Fitting a helical minibinder to a DUF7079 protein

How can a small protein cover an oily surface while accommodating the charges around it? That is the problem posed by this site on a DUF7079 domain-containing protein from Pseudoalteromonas. Its helices display leucines and aromatic rings alongside arginines, and a loop adds an aspartate. Burying nonpolar groups is generally favorable, but taking water away from a charge has a cost.

Target sequence: MRSASTDLDNRAPVWLALSELFLDTAVSDHYDAIARCCAHSPYSLNELAFILHYEVAPVLWRNLLSPAGHWSGFDEQWLISAVKAHVLSARTPLRRALLYLYSLCYRRYLHHHWQALAPRIKLWRQVQGNA

Starting binder, 85 residues long: MERLREELIDAEFQFGMLEFRYELVMFALGITEALLAAGGLSEEEEEELEEEIEFYRRKRDDLRRRLRRTRRRIRELIREIRRAA

Predicted complex (target, then binder):
């Protein structure tokens, strides 16, 4: 998979779509739209899972803790900049340890949603034909 | 089907999602408190962790309140469904 810095045109729409999993609303209403956008991307299901777990979730998982958070979506420019900064950043040993330990918990949240998303991505790719 | 049953399904889904978010914040809070208590951090690192702990404690309290409200809503819906039967 190409690095995000050289593949931004393909990666940014996926980041925006997957970010909807972190809104403080009924996220299941968004599954079809998220899956449709992911299905149009050039990424495999494994690559899409990687983008979700290692590029988007580390930036946005704290929004899951805010009951008065975003209902209508994250600001596009902010989100793209924040995820890009995360992907490119060097981290202190303390920050790396915290990110790893926090991920053990939100990984379960992501697994739940991924089980719902992956079949929908497959379905959208079938009805659109192979790209 | 009946509006009340649909509302109950939605409330139970919300309760499960809030419960998961509560588990997430309690896990993050526990890790951060443990790292602070272990020592060996600079003053700046300790202040950073203390600010994170306060953030997680506020979210914990918010989630506790929402969990109580949603549990009450579920109980009310169950009673109303039983009365309509």
């Amino acid at each position: 998979m190409r690095s995000a810095s050289t593949d931004l045109d393909n990666r940014a729409p996926v980041w925006l779509a997957l970010s909807e999993l972190f809104l403080d609303t009924a996220v299941s209403d968004h599954y079809d739209a998220i899956a449709r956008c992911c299905a149009h991307s050039p990424y495999s299901l494994n690559e899409l899972a990687f983008i979700l777990h290692y590029e988007v979730a580390p930036v946005l998982w704290r929004n899951l803790l805010s009951p008065a958070g975003h209902w209508s979506g994250f600001d596009e420019q902010w989100l793209i900049s924040a995820v890009k900064a995360h992907v490119l950043s060097a981290r202190t040993p303390l920050r790396r340890a915290l990110l790893y330990l926090y991920s053990l918990c939100y990984r379960r949240y992501l697994h739940h949603h991924w089980q719902a998303l992956a079949p929908r991505i497959k379905l959208w790719r079938q009805v659109q034909g192979n790209a | 089907m009946e509006r009340l049953r649909e509302e109950l399904i939605d409330a139970e889904f919300q309760f499960g999602m809030l419960e998961f978010r509560y588990e997430l914040v309690m896990f993050a809070l526990g890790i951060t408190e443990a790292l602070l208590a272990a020592g060996g951090l600079s003053e700046e690192e300790e202040e950073e962790l203390e600010e994170e702990i306060e953030f997680y404690r506020r979210k914990r309290d918010d989630l506790r309140r929402r969990l109580r409200r949603t549990r009450r809503r579920i109980r009310e819906l169950i009673r109303e469904i039983r009365r309509a039967a």

All structures and binding changes described here are computational predictions, not experimental observations. The binder meets the target with two helices. Each variant is made from, and compared with, the current lead, meaning the best design so far. Substitutions are always in the binder, and target residues are identified as such.

In the binder's second helix, R66 forms a salt bridge with target D24 and rests against target P67. Does the R66L variant bind more tightly than the starting design?

Prediction: Yes, more tightly. Leucine keeps the contact with target P67 but gives up the salt bridge, while binder R21 gains a hydrogen bond to the backbone of target S66. A nonpolar neighbor may suit the proline ring, though contacts also shift elsewhere. R66L is carried forward.

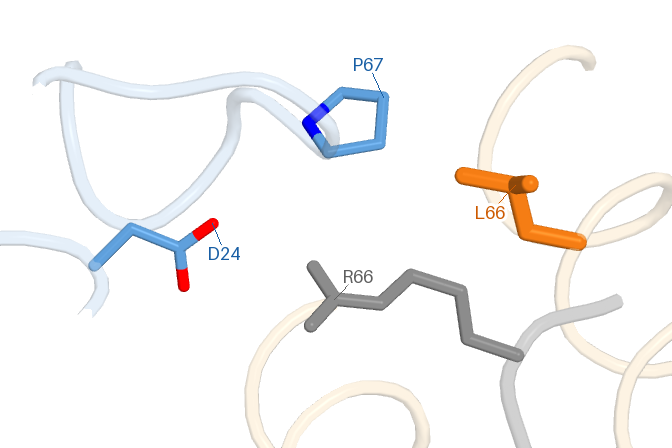
R66L beside target D24 and P67, with the old side chain in gray, the new one in orange and target residues in blue. These views use one predicted model apiece and draw its polar contacts as dashes; some don't hold up in repeat predictions, and the text doesn't count them.

L35, in the first helix, touches target L98. What verdict describes the binding consequence of L35F?

Prediction: Improvement. Phenylalanine reaches target L94, A97 and L101 as well as L98. The broader ring probably covers a hydrophobic patch that leucine leaves partly open. L35F joins the current lead.

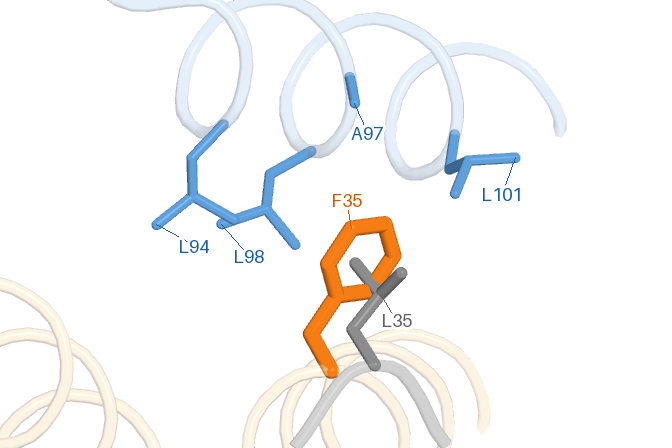
L35F with target L94, A97, L98 and L101.

R21, in the first helix, pairs with target D24, lies against target L64 and hydrogen-bonds to the target backbone at L64 and S66. Would one anticipate weaker binding from R21N?

Prediction: Yes, much weaker binding is anticipated. Asparagine retains both backbone hydrogen bonds but cannot form the salt bridge, which suggests that arginine's charge and reach matter here.

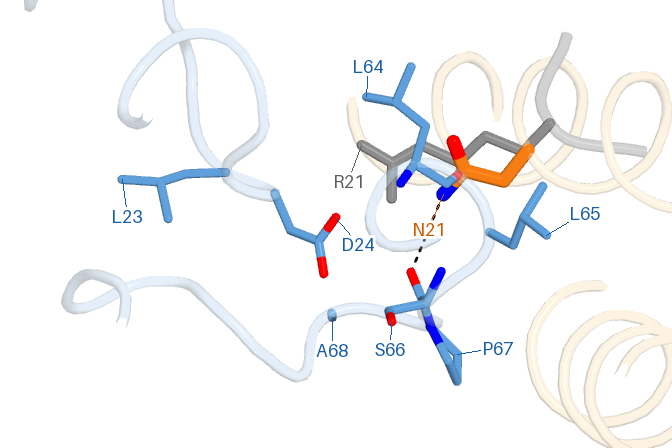
R21N with target D24, L64, L65, S66 and their neighbors.

Q14, in the first helix, only grazes target A68. What happens to affinity when Q14M is introduced?

Prediction: Affinity holds about steady. Methionine finds no lasting contact, so this position probably lies too far out to matter much. The current lead stays.

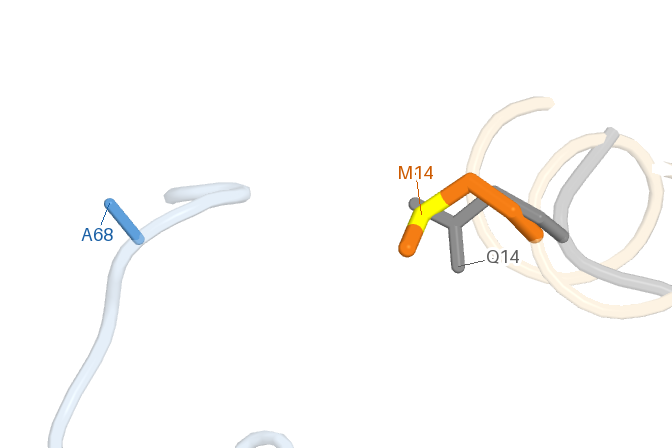
Q14M near target A68.

Binder L24 nestles among target W61, L64, L65 and C105. On the second helix, E45 touches target L94 and L66 touches target P67. Should one expect L24F/E45T/L66V to leave binding intact, or change it?

Prediction: Change it, for the worse. F24 trades target L64 for Y106, T45 hardly reaches target L94, and V66 stays against target P67. Binder loop residue L41 also loses target L94. Poorer packing at either leucine could be responsible, but no single substitution can be blamed.

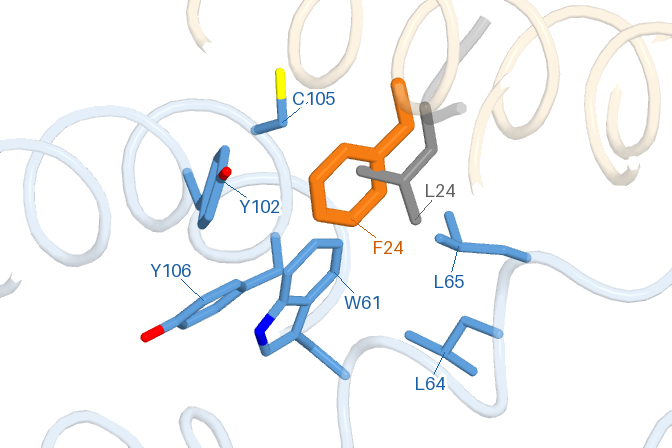
L24F among target W61, L64, L65, Y102, C105 and Y106.

F27 in the first helix meets target C105. In the second, E45 meets target L94, and Y56 lies against target W61, L65 and Y102. Does F27W/E45W/Y56N make a better or a worse binder?

Prediction: A far worse binder. No reliable bound arrangement emerges, so new contacts cannot be described. Adding two bulky tryptophans while removing a well-packed ring may spoil the fit.

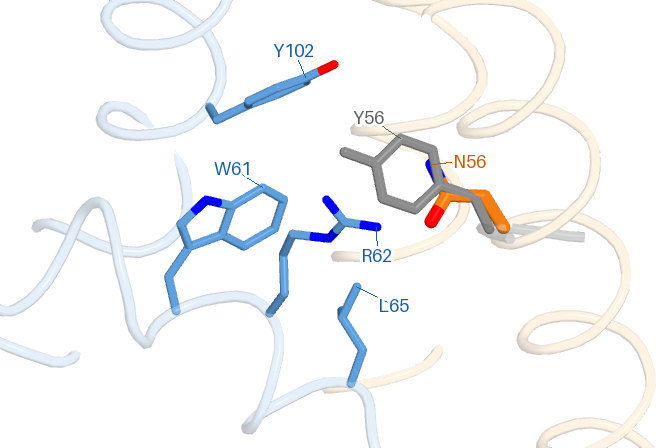
Y56N, overlaid on the current lead's pose, with target W61, R62, L65 and Y102.

In the first helix, F13 has no stable target contact, while F20 leans on target Y109. Does F13E/F20Y bind more tightly than the current lead?

Prediction: No, about as tightly. E13 also lacks a steady partner. Y20 touches target R108 and Y109 and hydrogen-bonds to the target backbone at C105 and Y109. Those bonds may only repay the cost of taking the hydroxyl out of water. The variant is not adopted.

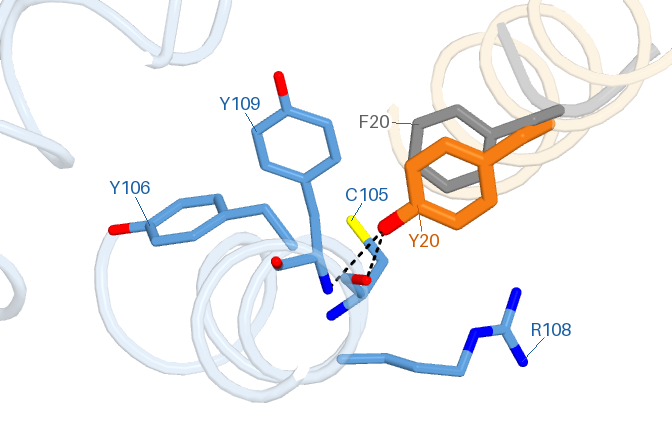
F20Y with target C105, Y106, R108 and Y109.

Binder F13 still has no steady partner, and R21 still holds target D24 and the nearby backbone. What does F13E/R21N mean for binding?

Prediction: Decline. N21 keeps only a hydrogen bond to the backbone of target L64, and the missing salt bridge is again the likely cause. The contacts do not explain why the drop is smaller than with R21N alone.

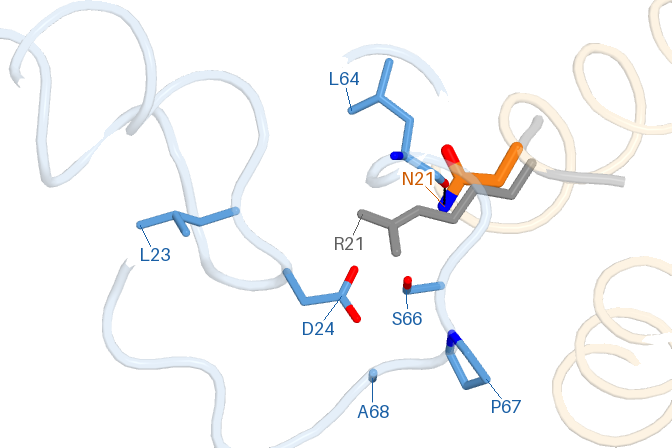
R21N near target D24, L64, S66 and adjacent residues.

A28, in the first helix, sits against target W61 and Y102, while E45 and L49 in the second both touch target L94. Would one anticipate that A28F/E45M/L49Y binds less well than the current lead?

Prediction: Yes, far less well. The binder cannot be placed on the target with confidence. A phenyl ring may not fit where alanine's methyl group meets two aromatic residues, although the other substitutions could contribute.

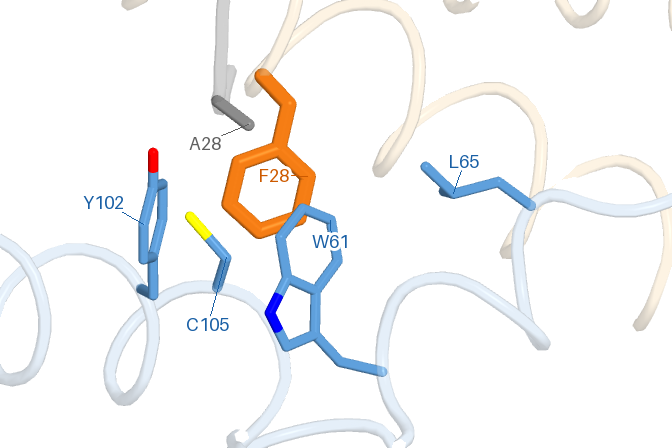
A28F with target W61, L65, Y102 and C105.

One helical turn beyond A28 and its contacts with target W61 and Y102, binder T32 hydrogen-bonds to that same tyrosine. What happens to affinity with A28V/T32F?

Prediction: Affinity falls sharply. Again there is no trustworthy bound structure. Both side chains grow and the threonine hydroxyl disappears, so crowding and a lost hydrogen bond are both plausible causes.

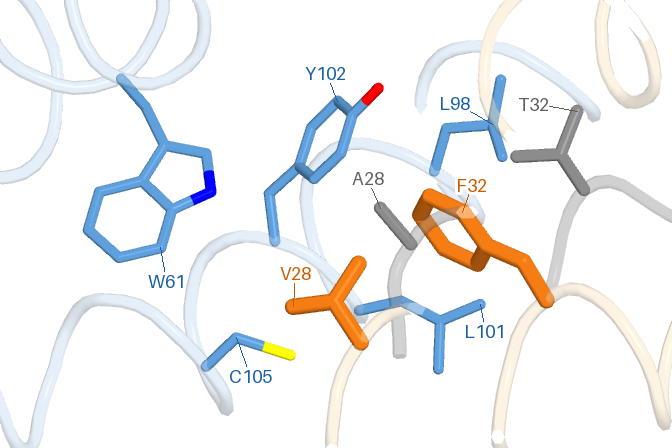
A28V/T32F with target W61, L98, L101, Y102 and C105.

K59, in the second helix, lies along target L65. Should one expect K59F to preserve binding, or change it?

Prediction: Change it, much for the worse. Phenylalanine touches target L65 and S66, but binder L24 loses target W61. The rigid ring may nudge the helices out of position, so that a local contact comes at the expense of a central one.

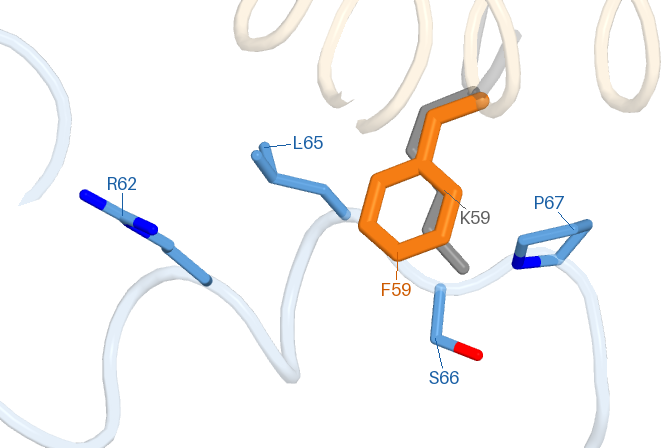
K59F beside target R62, L65, S66 and P67.

V25 in the first helix touches target L65, and D62 in the second just brushes target P67. Does V25L/D62A give a better or a worse binder?

Prediction: A worse binder. The new residues make much the same contacts as the old, while binder K59 loses target L65. The longer leucine may crowd this spot, but its effect cannot be separated from that of D62A.

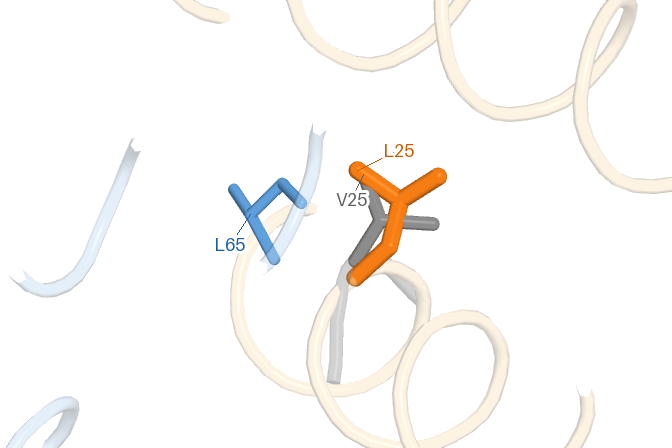
V25L next to target L65.

Binder L24 is surrounded by target W61, L64, L65 and C105, and E52 in the second helix forms a salt bridge with target R95. Does L24G/E52R bind more tightly than the current lead?

Prediction: No, far less tightly. Glycine scarcely reaches the target. R52 touches target L98 and hydrogen-bonds to target Y102, but brings positive charge close to target R95. Binder A28 and Y56 both lose target W61. An emptied pocket and charge repulsion could each contribute.

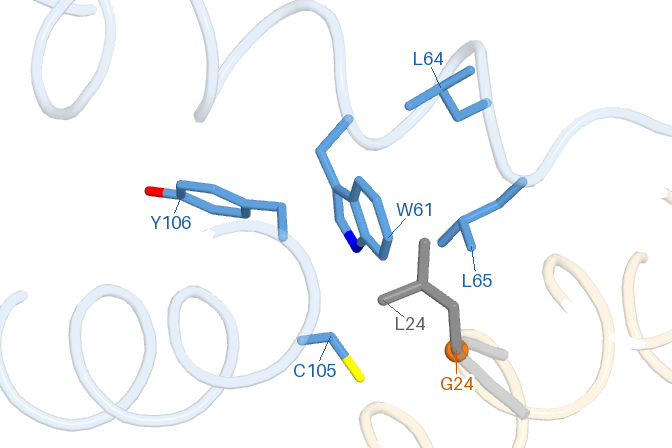
L24G among target W61, L64, L65, C105 and Y106.

Binder V25 contacts target L65, and Y56 contacts target W61, L65 and Y102. Which verdict describes the effect of V25I/Y56F on binding?

Prediction: Decline. Both new residues keep the same partners, so the contacts offer no clear explanation. Extra bulk at position 25 or loss of the tyrosine hydroxyl might matter.

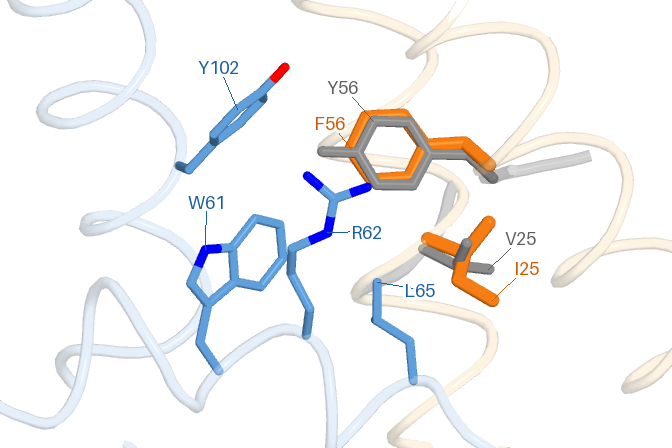
V25I/Y56F with target W61, R62, L65 and Y102.

Binder F13 lacks a steady contact, Q14 skims target A68, and K59 rests on target L65. Would one anticipate weaker binding from F13E/Q14M/K59G?

Prediction: No, better binding is anticipated. E13 and M14 have no stable partners, and G59 is almost out of reach of target L65. Binder F55 now meets that leucine and E23 pairs with target R108, although R21 loses its bonds to the target backbone at L64 and S66. Removing bulk at 59 may let the helix settle, which would fit the K59F result, but K59G is not tested alone. All three substitutions enter the current lead.

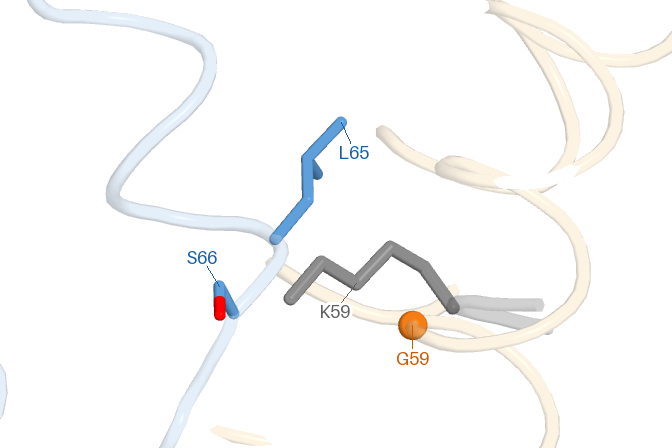
K59G beside target L65 and S66.

In this new lead, V25 touches target L65 and E45 touches target L94. What happens to affinity when V25A/E45D is introduced?

Prediction: Affinity rises. Both shorter side chains keep their partners, so the contacts alone do not account for the gain. A closer fit at target L65 would agree with the declines in variants carrying V25L or V25I, though none of these isolates position 25. Both substitutions are carried forward.

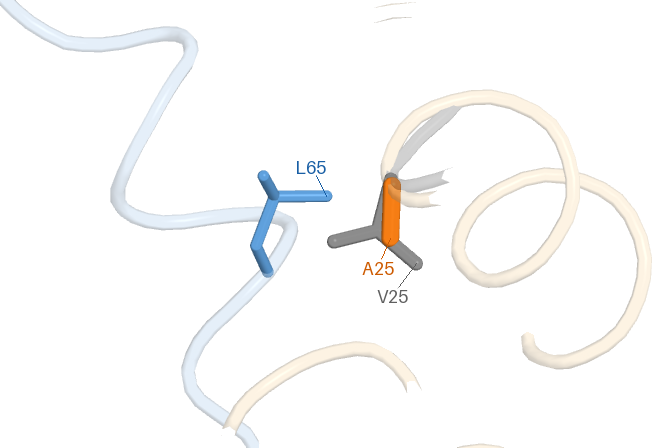
V25A next to target L65.

Binder D62 and L66 now both rest against target P67. Should one expect D62Y/L66R to leave binding intact, or change it?

Prediction: Leave it essentially intact. Y62 hydrogen-bonds to target D24 and touches target S66 and P67, while R66 restores the salt bridge to target D24. Since leucine is favored over arginine at 66 in the earlier comparison, the two substitutions may offset each other. The current lead is unchanged.

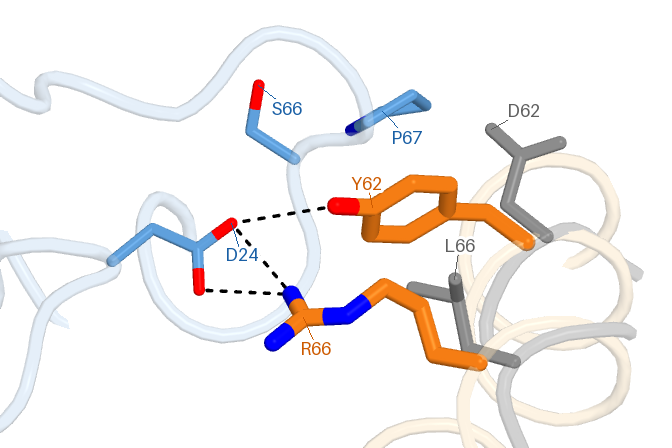
D62Y/L66R with target D24, S66 and P67.

Binder F35 covers target L94, A97, L98 and L101, and Y56 covers target W61, R62, L65 and Y102. Does F35V/Y56V make this a better or a worse binder?

Prediction: A much worse binder. V35 only brushes target L94 and L98, and V56 keeps target L65 alone. Binder F20, L24 and A25 also lose contacts. Valine is hydrophobic but apparently too short to replace these rings, though the share of each substitution is unknown.

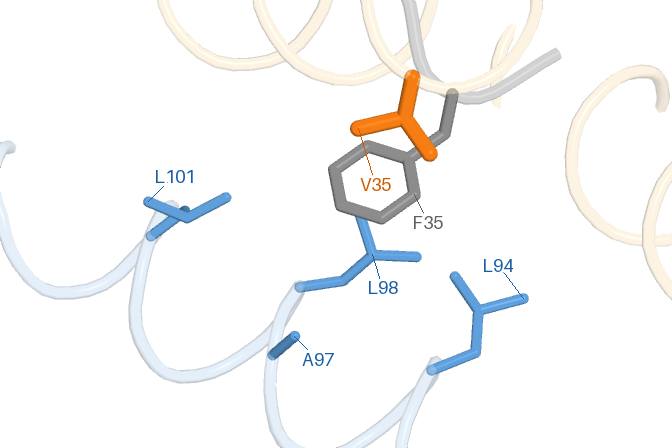
F35V with target L94, A97, L98 and L101.

The best design overall carries F13E/Q14M/V25A/L35F/E45D/K59G/R66L. It is predicted to bind far better than the starting design, with a confidently modelled interface.

Final sequence: MERLREELIDAEEMFGMLEFRYELAMFALGITEAFLAAGGLSEEDEEELEEEIEFYRRGRDDLRRLLRRTRRRIRELIREIRRAA

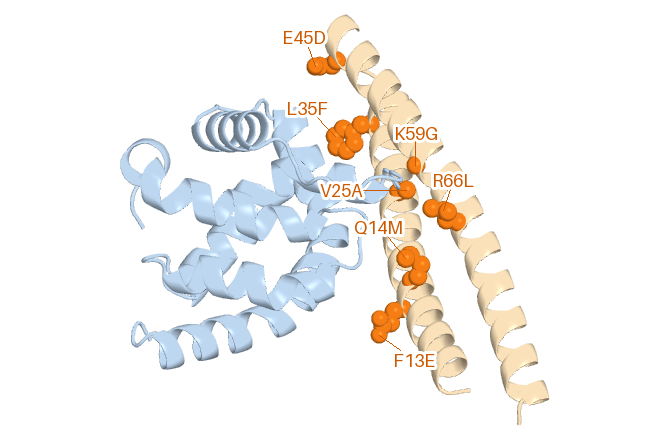
The final complex, with the target in pale blue, the binder in pale orange and side chains that differ from the start as orange spheres.

For this target, the predictions favor a hydrophobic face whose side chains are matched in size to the surface opposite. Binder L24 and Y56 engage the region around target W61 and L65, F35 covers the patch around target L98, and F20, F27 and I31 extend the packing. Small residues appear to suit binder positions 25, 28 and 59, and leucine suits position 66. Among the polar contacts, binder R21 with target D24 has the clearest support. The best design also keeps T32 bonded to target Y102, E23 paired with target R108, and E48 and E52 paired with target R95.

The predictions disfavor replacing R21 with a short neutral residue or placing a bulky ring at 59. Less certainly, because the evidence comes from combined substitutions, they disfavor enlarging positions 25, 28 or 32, shrinking 24, 35 or 56, and setting a positive charge opposite target R95. Extra hydrogen bonds at the rim bring no clear predicted gain in the variants that add them.